# Minibinder mutations against integration host factor subunit beta

Target, integration host factor subunit beta from Betaproteobacteria: MTKSELIARLAARFPQLVAKDADYAVKMVIDAMSEALARGDRIEIRGFGSFALNYRPPRVGRNPKSGDKVLVPEKYVPHFKAGKELRERVDIAG

Starting binder: SELEEDNRKLGSMAFNFFTRLREKAIATGYDKKKYMEIVQDFAVFFLILFLVNEKIAKSKSPKEKRELRAFKRFLEKALAAFSEAILEEVANQ

Co-folded model of the target and the binder:
């Protein structure tokens, strides 16, 4: 899922979000996930759950394996895992 | 702190919403795939609000705080409207 795909998905679900507002909101998510992944962490929210993201930075990185400059398109797929308390409130089949 | 209080309130809103959503989905036999998509989309919306709370708390710029608080108020109104709309949709399938 690309940044554009996430923006479109949010705008489709939340029509009051015009493209400008959706773009700003998505950038906040991507920046937060990027920072957490750089630390080897997840985004943890007490009483709610956690988010992980399969993220490749949009900045020019230095690949430790190749040493080459990596021009990689950004890819952002947020994945929410409900915390144990909330899981009972979201699982239908039990 | 104000951040902790704001996040506690937001967490309570999320808990209440997902509890209500689940109850209505079970009562109507709502499509499981569509239900899970709603859960994921609203979870991301709640994450955005948690992040806005954190940005407000960390900002040292009065101008940035005002802009973030205005954005937060907009997001909260949007969330309330869409929460009620989706709960009605699921309830009336």
């Amino acid at each position: 899922m690309t940044k554009s795909e996430l923006i479109a998905r949010l705008a489709a679900r939340f029509p009051q979000l015009v493209a400008k507002d959706a773009d700003y909101a998505v950038k906040m998510v991507i920046d937060a996930m990027s920072e957490a992944l750089a630390r080897g962490d997840r985004i943890e929210i007490r009483g709610f759950g956690s988010f992980a993201l399969n993220y490749r930075p949009p900045r020019v990185g230095r690949n430790p394996k190749s040493g080459d400059k990596v021009l990689v398109p950004e890819k952002y797929v947020p994945h929410f895992k409900a915390g144990k308390e909330l899981r009972e409130r979201v699982d239908i089949a039990g | 702190s104000e951040l902790e209080e704001d996040n506690r309130k937001l967490g309570s809103m999320a808990f209440n919403f997902f509890t209500r959503l689940r109850e209505k989905a079970i009562a109507t036999g709502y499509d499981k795939k569509k239900y899970m998509e709603i859960v994921q989309d609203f979870a991301v919306f709640f994450l955005i609000l948690f992040l806005v709370n954190e940005k407000i708390a960390k900002s040292k710029s009065p101008k940035e705080k005002r802009e973030l608080r205005a954005f937060k108020r907009f997001l909260e109104k949007a969330l309330a409207a869409f929460s009620e709309a989706i709960l009605e949709e699921v309830a009336n399938q």

All structures and binding outcomes here were computed rather than measured.

## Lysine in place of Phe71

Lysine in place of the binder's Phe71 was predicted to be deleterious, so the starting design remained the template. From helix 3, phenylalanine had rested against target Asp21, Tyr24 and Met28. The mutant could not be placed reliably, so the value of that ring's nonpolar surface could only be inferred.

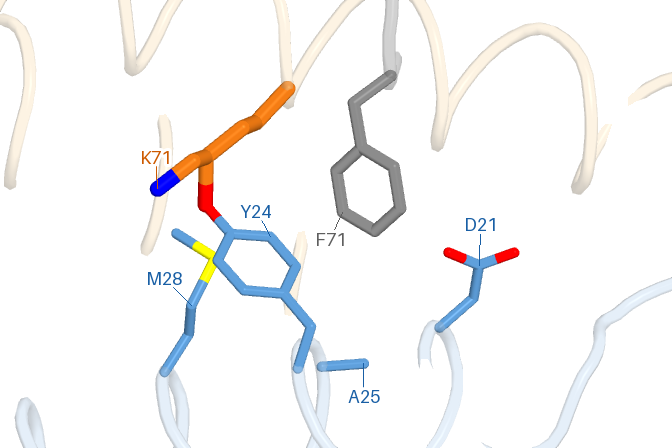
Lysine (orange) in place of Phe71 (gray), with target Asp21, Tyr24 and Met28 (blue). The close-ups each come from a single predicted structure, whose polar contacts are dashed; the text follows the consensus of the predictions, so the two can differ.

## Serine in place of Thr19

Serine in place of Thr19, in helix 1, was predicted to be neutral and was not kept. Both residues touched target Arg89, and serine also hydrogen-bonded to it. Threonine's methyl group appeared dispensable.

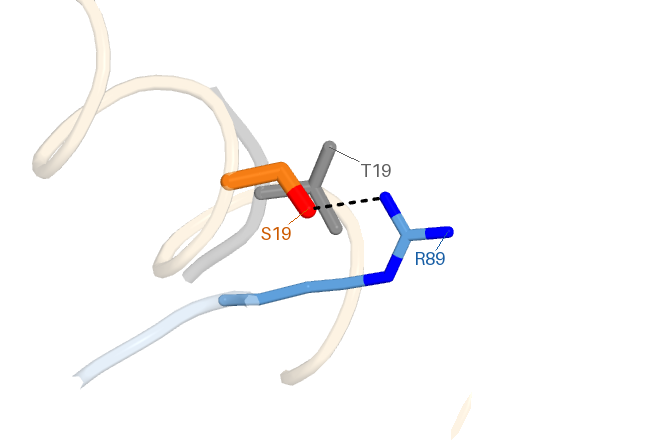
Serine in place of Thr19, with target Arg89.

## Tyrosine in place of Ile48

With tyrosine in place of Ile48, the mutant came out behind in the prediction and was dropped. This helix 2 isoleucine had sat against target Ala25 and Val29. No trustworthy complex emerged for tyrosine, whose larger, polar-tipped ring may have suited that patch poorly.

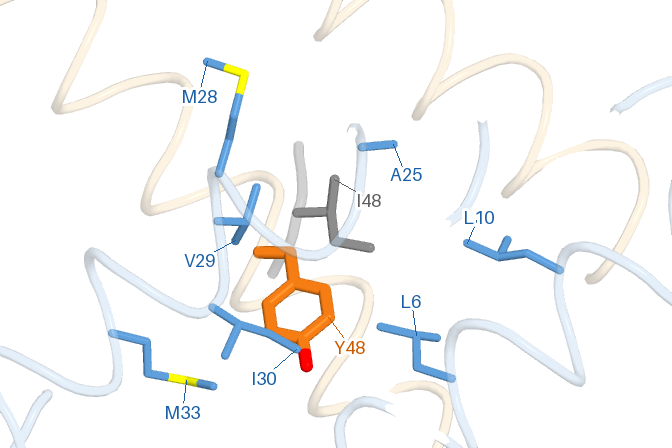
Tyrosine in place of Ile48, with target Ala25, Met28 and Val29.

## Alanine in place of Phe82

Alanine in place of Phe82 gave a large predicted gain, and this mutant became the template. Phenylalanine had stretched from helix 3 across target loop residues Phe14, Pro15 and Gln16, whereas alanine touched only Phe14. The ring may have crowded the loop, although the contacts alone did not explain the gain.

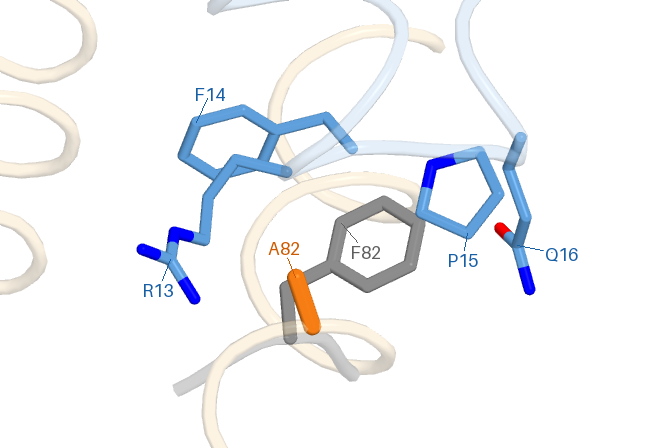
Alanine in place of Phe82, with target Phe14, Pro15 and Gln16.

## Isoleucine in place of Leu68

Isoleucine in place of Leu68, in helix 3, was expected to reduce affinity and was discarded. Leucine had only grazed target Tyr24, and isoleucine made no lasting contact. Elsewhere, amid other shifts, binder Leu47 and Leu51 lost target Val29 and Met28, respectively, and binder Lys58 approached the similarly charged target Arg39. The cost may therefore have been indirect, perhaps because β-branched residues suit helices less well.

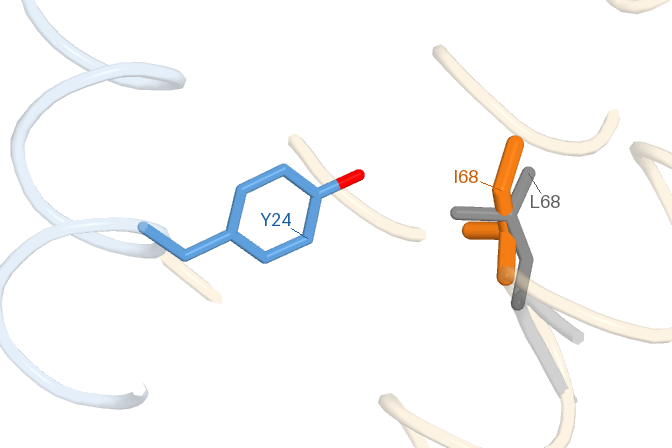
Isoleucine in place of Leu68, with target Tyr24.

## Arginine in place of Leu47

A large predicted loss followed from arginine in place of Leu47, so leucine stayed. From helix 2 it had contacted target Val29 and Phe51, while arginine lay against target Ile45, Phe51 and Phe80. Burying a charge among these hydrophobic strand residues, with no acidic partner, probably outweighed the new contacts.

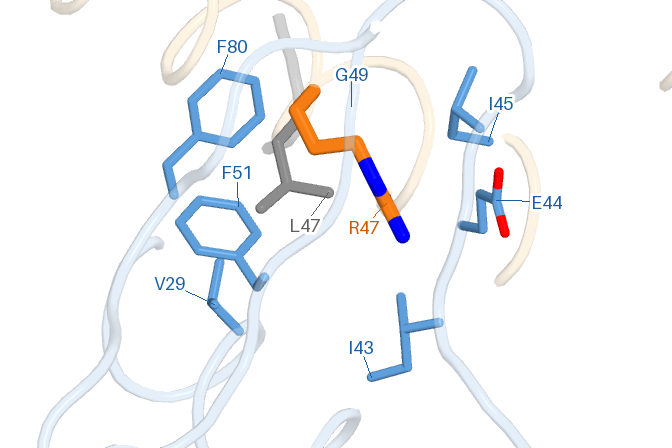
Arginine in place of Leu47, with target Val29, Ile45, Phe51 and Phe80.

## Tyrosine in place of Phe46

Tyrosine in place of Phe46, in helix 2, left predicted binding about the same and was not adopted. Either ring leaned on target Phe48, suggesting that the hydroxyl was tolerated but added little.

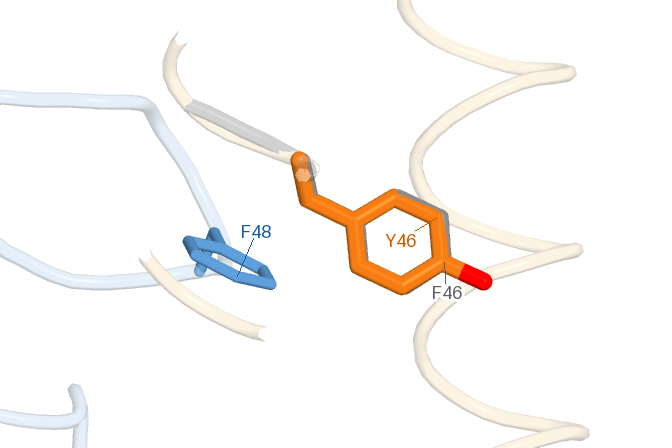
Tyrosine in place of Phe46, with target Phe48.

## Leucine in place of Tyr35

Leucine in place of Tyr35 was predicted to be neutral, and the template stood. This helix 2 tyrosine had touched target Val90 and Ile92 and hydrogen-bonded to the Val90 backbone. Leucine retained none of this, so these interactions near the target's C-terminus apparently contributed little.

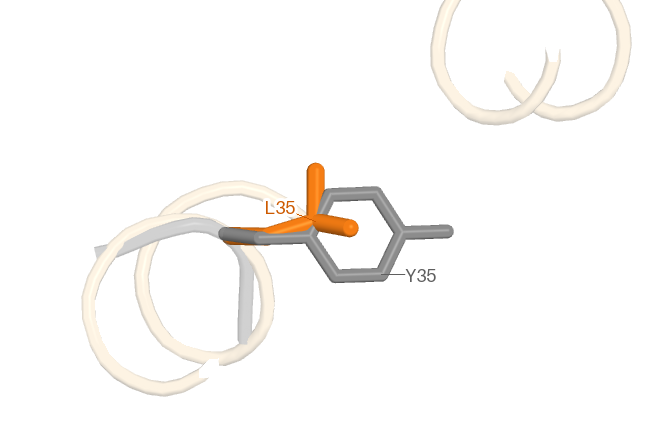
Leucine in place of Tyr35, with the old binder superimposed on the new pose.

## Tyrosine in place of Ile48, alongside Ala82

On the Ala82 template, tyrosine in place of Ile48 was predicted to diminish binding and was left out. The side chain kept target Ala25 but exchanged Val29 for Met28, while binder Val52 lost target Met28 and binder Phe71 lost target Asp21. The ring seemed to unsettle its neighbors, consistent with the earlier loss here.

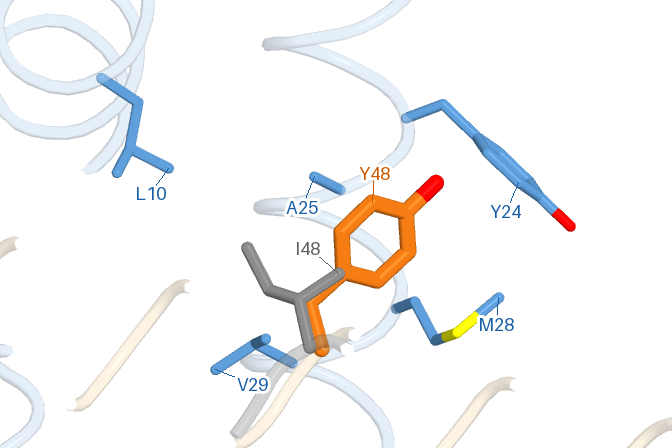
Tyrosine in place of Ile48, with target Tyr24, Ala25, Met28 and Val29.

## Isoleucine in place of Leu51

Isoleucine in place of Leu51, in helix 2, came out level in the prediction and was not retained. It preserved contact with target Val29 and Ala32 but gave up Met28, which binder Phe71 picked up. An aliphatic residue of equal size apparently served equally well.

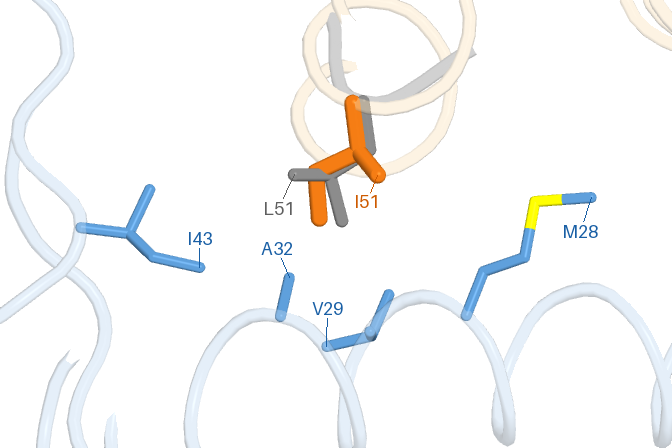
Isoleucine in place of Leu51, with target Met28, Val29 and Ala32.

## Leucine in place of Val44

Leucine in place of Val44 was predicted to boost binding and joined Ala82 in the template. From helix 2, valine had scarcely reached target Leu10 and Phe51. Leucine engaged both, along with target Leu6 and Val29, so its extra carbon probably filled spare room in this hydrophobic hollow.

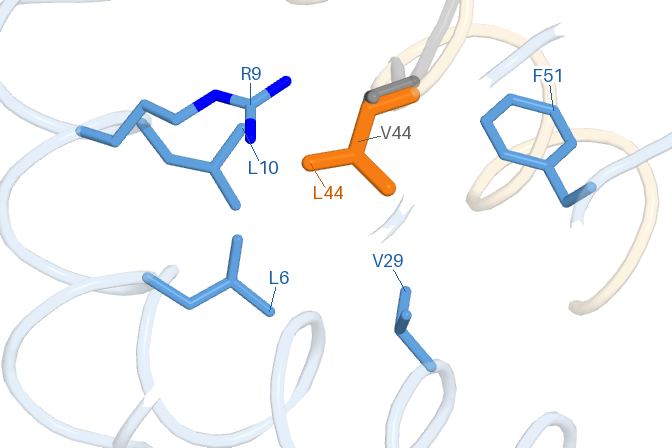
Leucine in place of Val44, with target Leu6, Leu10, Val29 and Phe51.

## Phenylalanine in place of Leu51

Phenylalanine in place of Leu51 was predicted to be strongly deleterious and was rejected. The ring kept target Val29 and Ala32, lost Met28 and reached target Ile43 and Phe51. Farther away, binder Arg22 and Gln40 lost hydrogen bonds to the backbones of target Glu88 and Phe80, respectively. Since isoleucine had been tolerated, the added bulk plausibly shifted the binder.

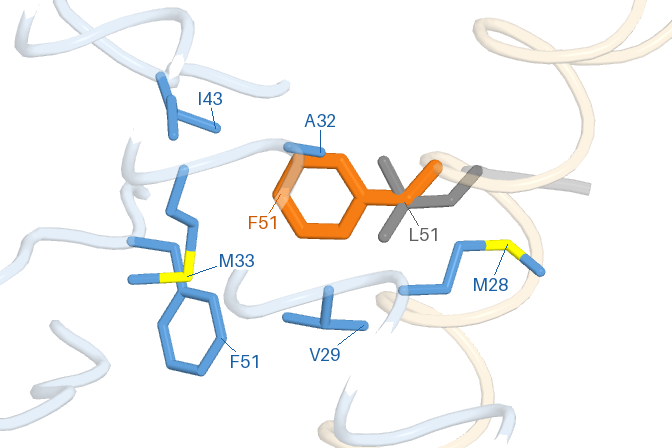
Phenylalanine in place of Leu51, with target Val29, Ala32, Ile43 and Phe51.

## Arginine in place of Phe74

Predicted affinity hardly moved with arginine in place of Phe74, and the mutation was not carried forward. At this helix 3 position, a ring contact with target Asp21 became a salt bridge. The cost of stripping water from the charges may have offset their attraction.

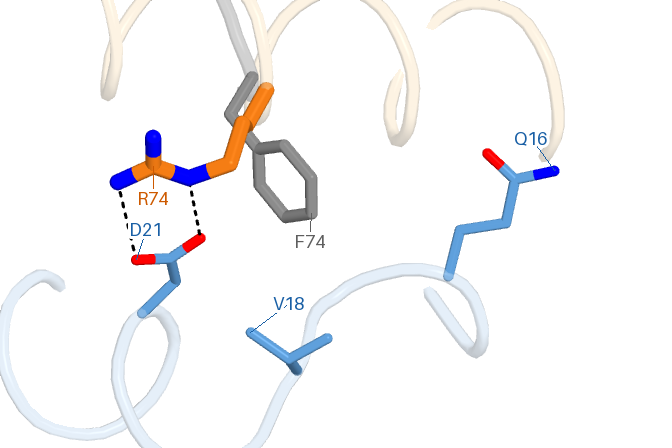
Arginine in place of Phe74, with target Gln16, Val18 and Asp21.

## Glutamine in place of Lys77

Glutamine in place of Lys77, in helix 3, was neutral in the prediction, leaving the template unchanged. Both residues merely brushed target Gln16, so the charge here seemed unimportant.

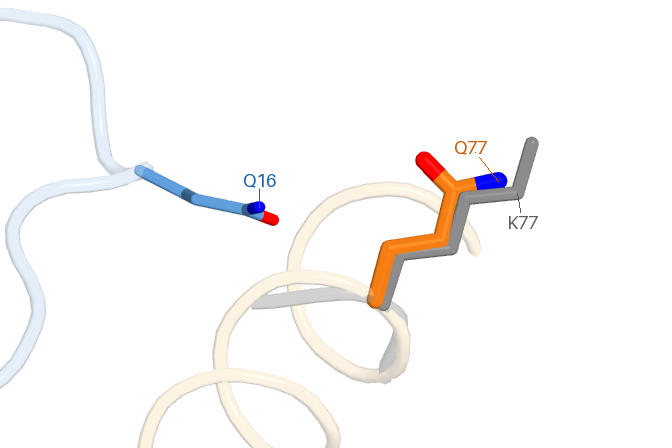
Glutamine in place of Lys77, with target Gln16.

## Methionine in place of Gly11

Methionine in place of Gly11 was expected to enhance affinity and entered the template. Glycine had made no persistent contact, whereas methionine reached from helix 1 to target Gly47 and Phe48. Its flexible, nonpolar side chain likely extended the hydrophobic interface, and replacing glycine may also have steadied the helix.

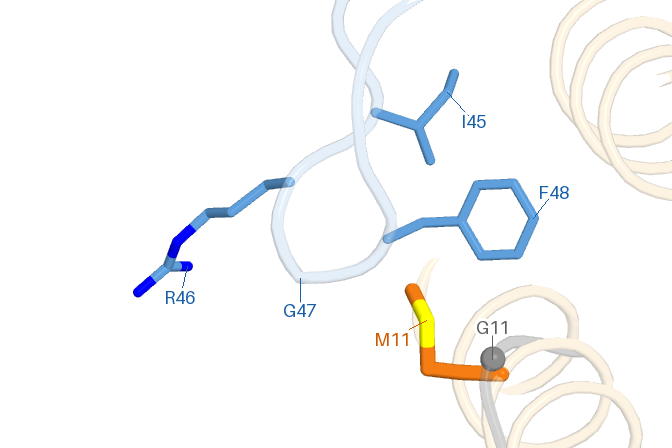
Methionine in place of Gly11, with target Gly47 and Phe48.

## Leucine in place of Ala43

Leucine in place of Ala43 brought a predicted loss, so alanine remained. This helix 2 methyl group had nestled among target Phe48, Phe51 and Phe80. Leucine lost Phe51, binder Ala14 and Phe18 lost target Phe48, and binder Gln40 lost its hydrogen bond to target Phe80. The larger residue probably wedged the surfaces apart.

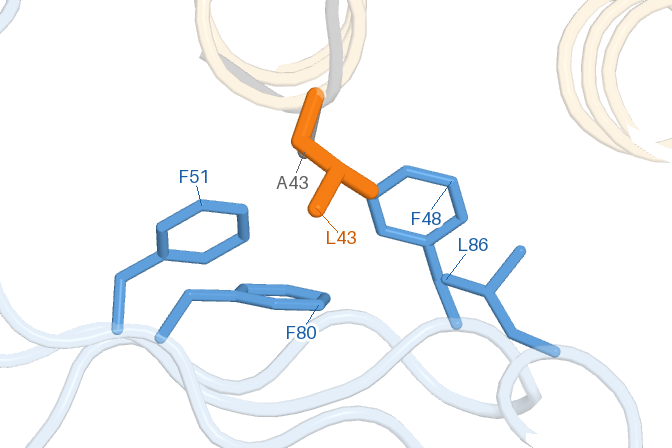
Leucine in place of Ala43, with target Phe48, Phe51 and Phe80.

## Methionine in place of Gln40

The mutant with methionine in place of Gln40, in helix 2, fell behind in the prediction and was set aside. Glutamine had hydrogen-bonded to the backbone of target Phe80. Methionine touched target His79 and Phe80 but lacked the amide, which likely left that backbone group without a partner.

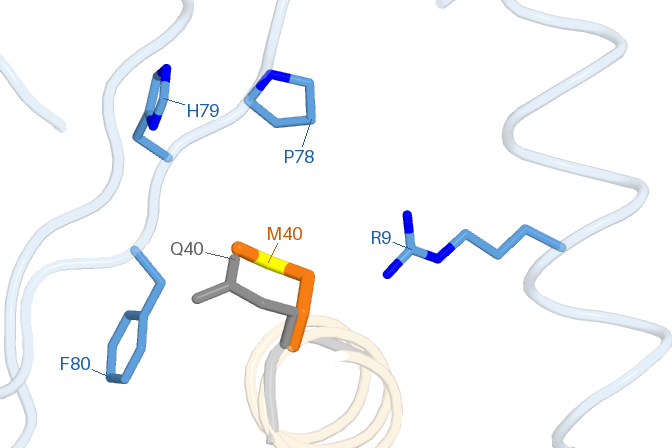
Methionine in place of Gln40, with target His79 and Phe80.

## Serine in place of Thr19, alongside Met11, Leu44 and Ala82

On this template, serine in place of Thr19 was predicted to be neutral and was not kept. Both residues hydrogen-bonded to target Arg89, so either hydroxyl appeared sufficient.

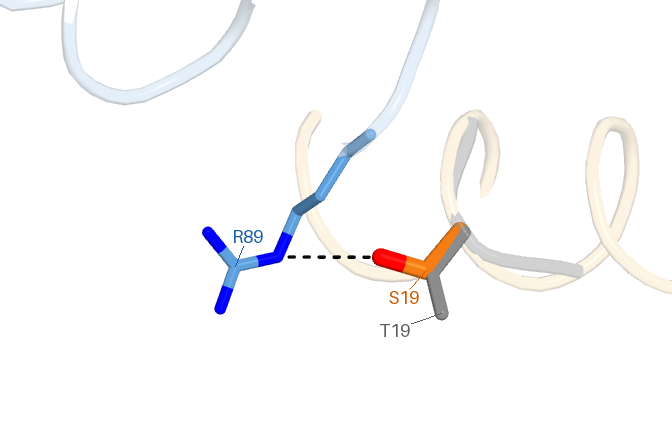
Serine in place of Thr19, with target Arg89.

## The resulting design and the target's preferences

The best design combined Met11, Leu44 and Ala82 and came out far ahead of the start in the prediction.

Its sequence: SELEEDNRKLMSMAFNFFTRLREKAIATGYDKKKYMEIVQDFALFFLILFLVNEKIAKSKSPKEKRELRAFKRFLEKALAAASEAILEEVANQ

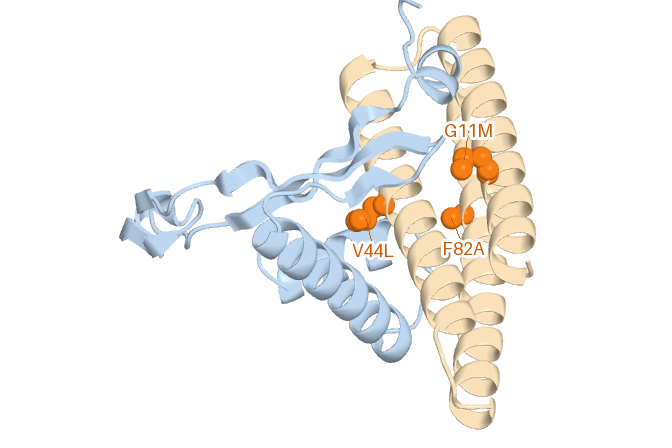
The final complex, with the target pale blue, the binder pale orange and side chains differing from the start as orange spheres.

The predictions favored a hydrophobic face on binder helix 2, with each side chain sized to its site: alanine at 43 against the target's phenylalanines, leucine at 44 toward target Leu10 and Val29, and medium aliphatic residues at 47, 48 and 51. On the flanking helices, they favored methionine at 11 beside target Phe48, phenylalanine at 71 against target Tyr24, and a small residue at 82 beside target Phe14.

Among polar contacts, they favored glutamine at 40 for its hydrogen bond to the target backbone. Binder Asp41 formed salt bridges with target Arg9 and Arg13, and binder Phe15, Phe18 and Arg22 engaged the target's C-terminal region, though none of these was mutated.

The changes to avoid, by these predictions, were positive charge at binder positions 47 and 71, extra bulk at 43, aromatic rings at 48, 51 and 82, methionine at 40 and isoleucine at 68.